User: The target is a bacterial leucine-rich repeat surface protein of the BspA family, possibly just one domain of it.

Target sequence: MKHKPTNVFELKELVRNEKINLGDIDTSNVGSFGLLFQNSTRKDFSGIETWGTSNVTYMVGTFSGAKHFNQDISSWDVSNVFEMSNMFLDADSFNQVVKWLGCS

Starting antibody Fv: VH: EVQLVESGGGLVQPGKSLKLSCEASGFTSNNNNEHWVRQAPGRGLESVAYIGGIRGRKKYADAVKGRFTVSRDNAKNLLFLQMNILKSEDTAMYYCAREDGPTEYWGQGTMVTVSS VL: DIQMTQSPSSLPASLGDRVTINCQASQDVGYALNWYQQKPGKAPKLLIYYLDNLEDGVPSRFSGSGSGRDSSFTISSLESEDIGSYYCQQAKTELRTFGPGTKLEIK

Where is the site?

Model: It spans helix residues V8, F9 and K12 and loops that include L35, Y58, V60 and S79 to N86. Target residues have no prefix, H: and L: mark the antibody's heavy and light chains, and numbering is sequential along each chain. Every structure and outcome here is computed, not measured.

User: What do L:Y50I and L:L51K do?

Model: The variant ranks lower than the start. In CDR-L2, L:Y50 originally rests on L35 and V60, and L:L51 on F9. The variant has no reliable pose, so a poor fit of lysine beside F9 is only a guess.

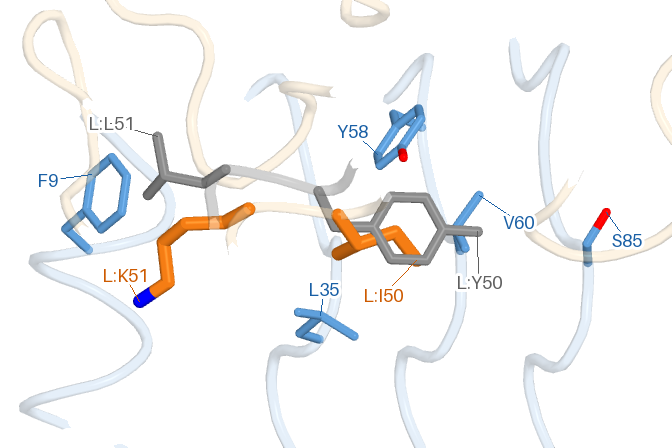
L:Y50I and L:L51K near F9, L35 and V60, with old side chains gray, new ones orange and target residues blue. The close-ups each come from a single predicted structure, whose polar contacts are dashed; the text goes by what most predictions agree on, which may be fewer bonds.

User: And L:D28N with L:Y31I, in CDR-L1?

Model: This underperforms the start in silico. L:D28 is peripheral, but L:Y31 covers V8, F9, K12, G34 and L35 and hydrogen-bonds to K12. Isoleucine has neither ring nor hydroxyl, which may matter, though the new pose is uncertain.

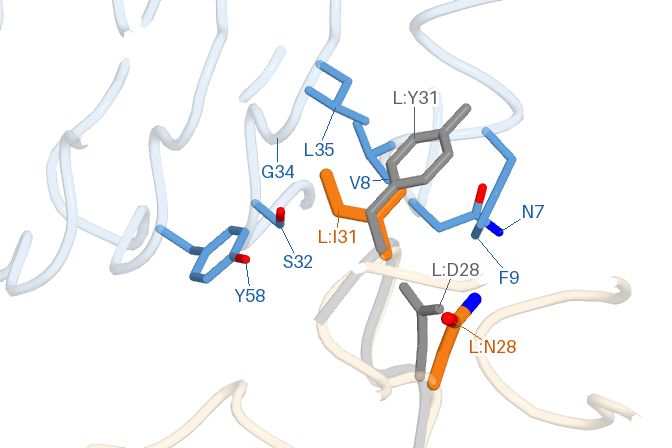
L:D28N and L:Y31I laid onto the earlier design's pose, near V8, F9 and L35.

User: What about H:G101N and L:K92F?

Model: The predicted effect is strongly positive, making this the best design so far. Both old residues only graze the target. In CDR-H3, H:N101 now hydrogen-bonds to E83, meets S85 and bonds through its backbone to N86. In CDR-L3, L:F92 lies against G31, S32 and Y58, where small residues and an aromatic plausibly suit a flat ring. Either edit could drive the gain.

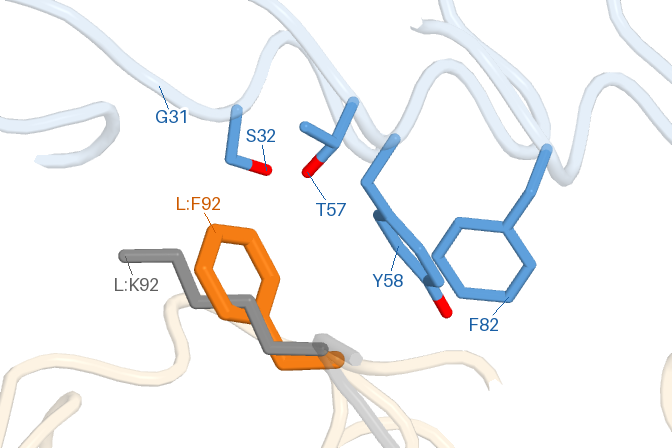
L:K92F beside G31, S32 and Y58.

User: Suppose we add H:P102S and L:Y50L.

Model: That ranks higher, and both edits carry forward. Where proline only brushes N86, H:S102 offers a hydrogen bond. L:L50 keeps L35 and V60 and adds Y58, suggesting that leucine fits this hydrophobic patch. The pair gains even though H:N101 loses its contacts with E83, S85 and N86.

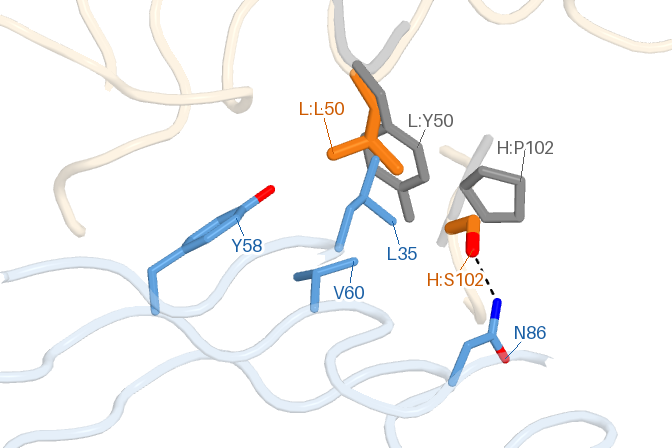
L:Y50L and H:P102S with L35, Y58, V60 and N86.

User: How do L:Y31I and L:F92S compare with that?

Model: They rank far lower. L:I31 keeps F9 and L35 and picks up G34 and Y58, but gives up V8 and K12, hydrogen bond included. L:S92 loses the ring's packing on G31, S32 and Y58. Removing both aromatics probably costs too much close contact.

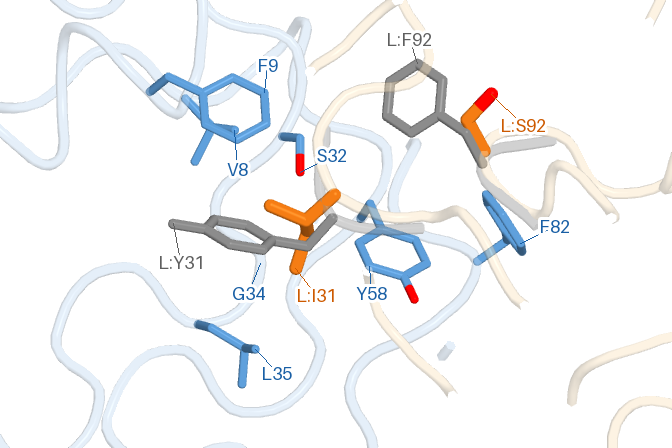
L:Y31I and L:F92S near V8, F9, S32 and Y58.

User: What happens with H:Y50L, L:D28V and L:G30Y?

Model: The trio is predicted to be highly damaging. Position H:50 loses its faint touch on F82, L:V28 stays marginal, and L:Y30 adds packing on N7, V8 and F9. The pose shifts: L:R96 gains a salt bridge to E83, while H:R55 loses S79 and its hydrogen bonds to the V78 and V81 backbone. The new contacts apparently fail to compensate.

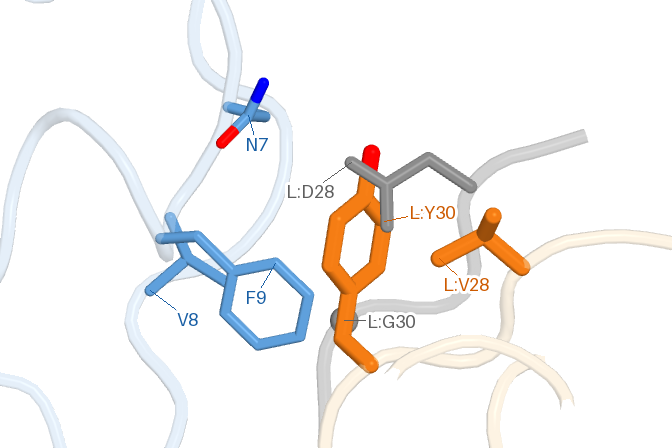
L:G30Y and L:D28V beside N7, V8 and F9.

User: And L:T93R with L:R96N, in CDR-L3?

Model: This underperforms by a wide margin in silico. Neither old residue engages much. L:R93 reaches T57, L:N96 skims F82, and the L:F92 backbone bonds to T57. However, L:Y31 loses its hydrogen bond to K12, which may contribute to the drop.

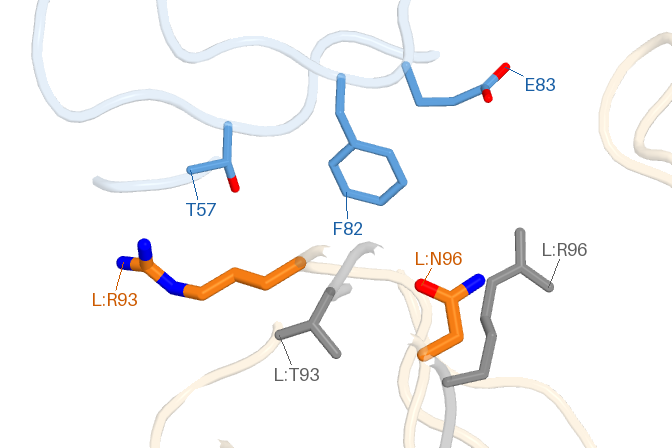
L:T93R and L:R96N near T57, F82 and E83.

User: What about L:G30A and L:A32P?

Model: The predicted effect is strongly negative. L:A30 meets F9 more fully than glycine, L:P32 retains alanine's contact with Y58, and L:Y31 adds G34. But L:L51 leaves F9 and L:F92 leaves Y58. Stiffening CDR-L1 may disturb its neighbors.

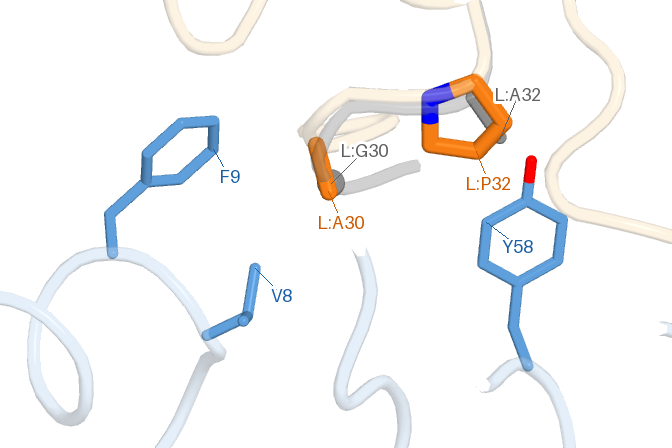
L:G30A and L:A32P beside V8, F9 and Y58.

User: How do H:R55F, L:Y31M and L:F92Y fare?

Model: They rank much lower, with no dependable pose. They replace three well-engaged residues: H:R55 of CDR-H2, bonded to the backbone of V78, S79 and V81, L:Y31 on the helix, and L:F92 on G31, S32 and Y58. Their effects cannot be separated.

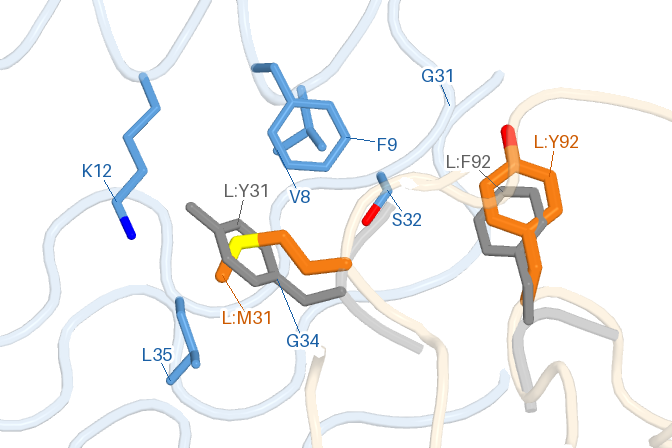
L:Y31M and L:F92Y near F9, K12, G31 and S32.

User: And two lysines, H:E99K and L:L50K?

Model: The pair is predicted to be severely deleterious. Lysine would remove the like-charge pairing of H:E99 in CDR-H3 with E83, but the other edit puts a charge where leucine covers L35, Y58 and V60. That mismatch is a plausible cause, although the model cannot place this variant with confidence.

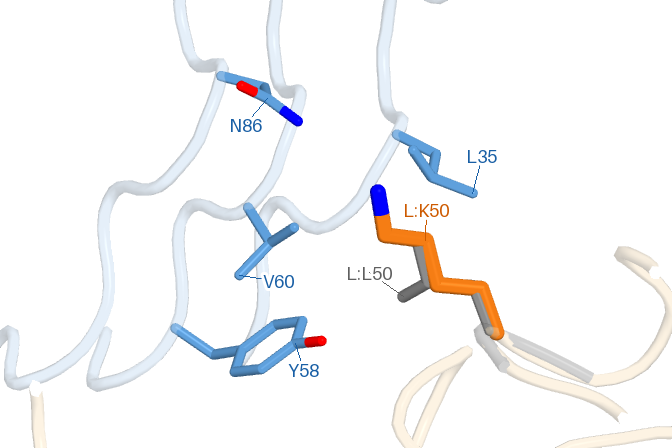
L:L50K near L35, Y58 and V60.

User: What do H:E34M, H:R55L and H:E99T give?

Model: They outperform the best design so far in silico, and all three are kept. Position H:34 makes no stable target contact before or after. H:L55 trades arginine's backbone hydrogen bonds for packing on N80, V81 and F82. H:T99 hardly meets E83 but removes the nearby negative charge, and H:N101 regains its backbone bond to N86. Better packing and less repulsion may both help.

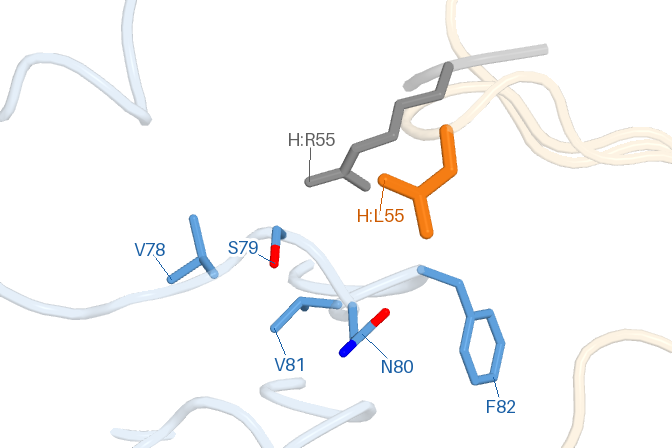
H:R55L along V78, S79, N80, V81 and F82.

User: From there, what about H:T99Y and L:Y31Q?

Model: The variant ranks far lower. H:Y99 engages E83 no more than threonine does, while L:Q31 keeps only F9 of tyrosine's contacts. H:N101 also loses N86, and L:F92 loses Y58. Glutamine seems a poor cover for this largely hydrophobic surface.

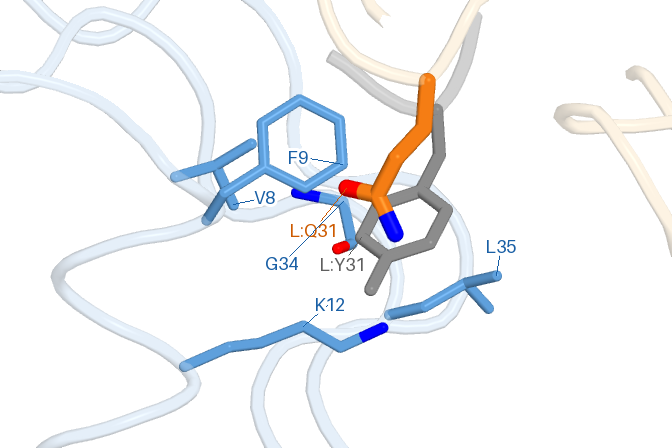
L:Y31Q near V8, F9, K12 and L35.

User: And L:F92W with L:T93F?

Model: These are predicted to be very damaging. L:W92 holds G31 and S32 but loses Y58, L:F93 only grazes F82 as threonine does, and the bond from H:N101 to N86 disappears. The extra bulk may fit poorly here.

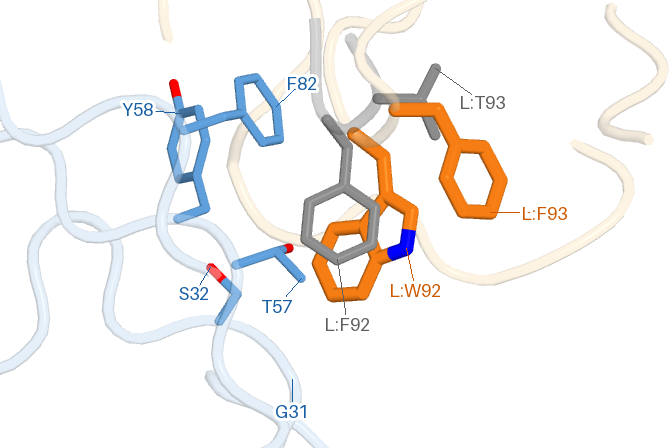
L:F92W and L:T93F with G31, S32, Y58 and F82.

User: What is predicted for L:D28Y and L:Y31T?

Model: A strongly negative effect. L:D28 sits loosely by N7 and F9, whereas L:Y31 spans V8, F9, K12 and L35. Threonine has a hydroxyl but probably lacks the reach, though the pose is too uncertain to show this.

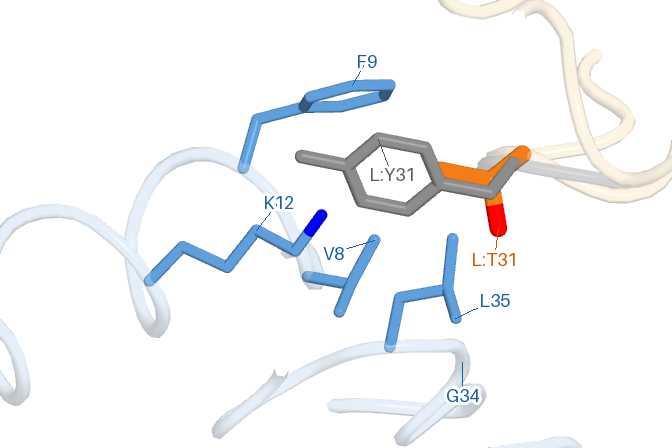
L:Y31T near V8, F9, K12 and L35.

User: How about H:N101H and L:T93V?

Model: They underperform in silico. Histidine only brushes S85 and N86, without the backbone bond made by asparagine. L:V93 stays marginal at F82, yet neighboring L:F92 loses G31 and Y58. Either loss could account for the result.

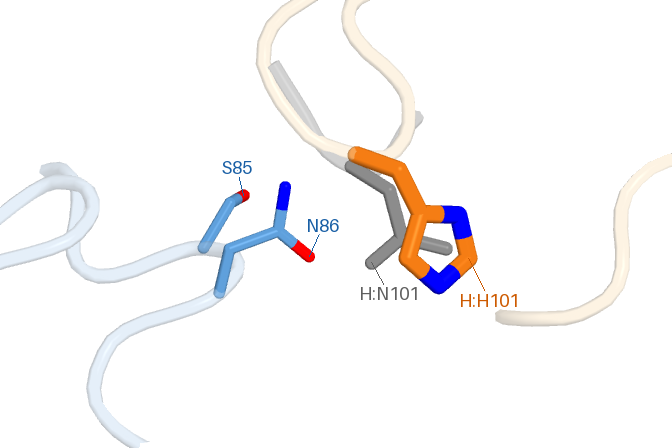
H:N101H beside S85 and N86.

User: And H:L55V with L:Y31F?

Model: The pair is predicted to be deleterious. L:F31 preserves tyrosine's packing but cannot hydrogen-bond to K12, and the shorter H:V55 lets go of N80, V81 and F82. Both the hydroxyl and leucine's length may count.

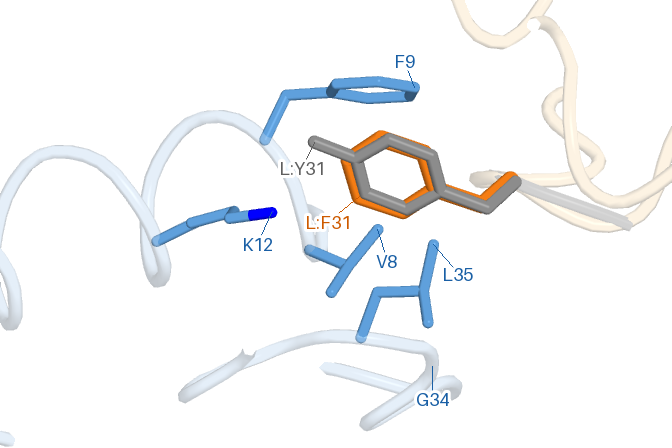
L:Y31F against V8, F9, K12 and L35.

User: What about H:L55I, L:N53R and L:F92L?

Model: This variant ranks lower. H:I55 leaves N80, V81 and F82 and merely skims C103 and S104, while position L:53 remains peripheral near L35. L:L92 keeps Y58 and bonds through its backbone to T57, but loses G31 and S32. Shape appears to matter beyond hydrophobicity.

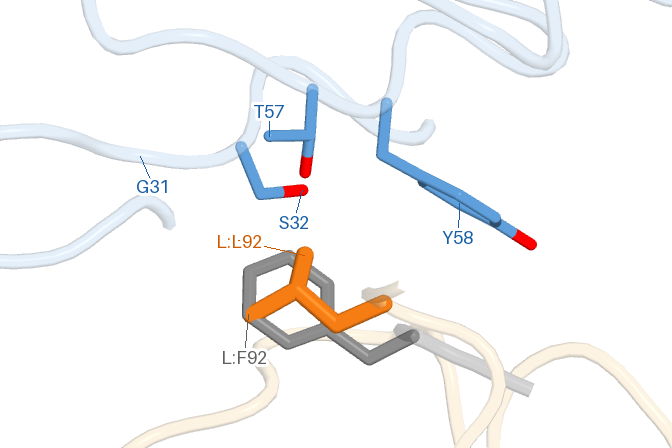
L:F92L near G31, S32, T57 and Y58.

User: Which design is best overall?

Model: The one carrying H:E34M, H:R55L, H:E99T, H:G101N, H:P102S, L:Y50L and L:K92F. It ranks far higher than the start, and its predicted interface is confident.

Its sequence: VH: EVQLVESGGGLVQPGKSLKLSCEASGFTSNNNNMHWVRQAPGRGLESVAYIGGILGRKKYADAVKGRFTVSRDNAKNLLFLQMNILKSEDTAMYYCARTDNSTEYWGQGTMVTVSS VL: DIQMTQSPSSLPASLGDRVTINCQASQDVGYALNWYQQKPGKAPKLLIYLLDNLEDGVPSRFSGSGSGRDSSFTISSLESEDIGSYYCQQAFTELRTFGPGTKLEIK

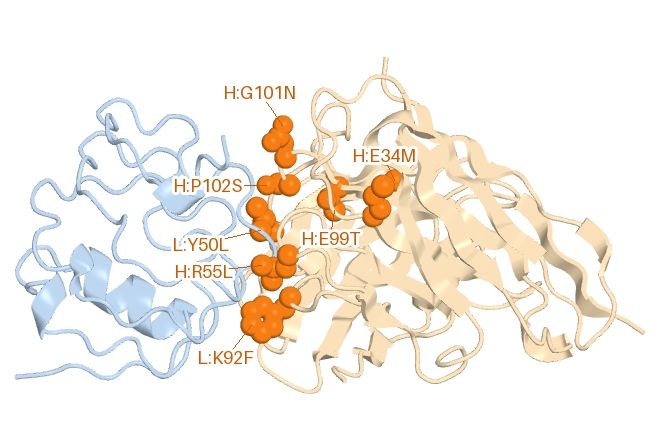
The whole final complex, with the target pale blue, the binder pale orange and side chains that differ from the start as orange spheres.

User: So what does this target want from a binder?

Model: No edit is tested alone, so these preferences are inferred. On the light chain, the predictions favor tyrosine at L:31 to cover V8, F9 and L35 and bond to K12, leucine at L:50 on L35, Y58 and V60, and phenylalanine at L:92 on G31, S32 and Y58. L:A32 adds packing on Y58, and L:E94 on F82.

On the heavy chain, they favor leucine at H:55 against N80, V81 and F82, a small neutral residue at H:99 near E83, and polar H:N101 and H:S102, whose backbone and side chain chemistry suit N86. H:N33 hydrogen-bonds to E83 and the F82 backbone, and H:I54 rests on E83.

They disfavor variants that replace L:Y31 or L:F92, put lysine on the hydrophobic patches, stiffen CDR-L1, or swap H:L55 for valine or isoleucine. New contacts at the edge do not appear to repay the loss of central ones.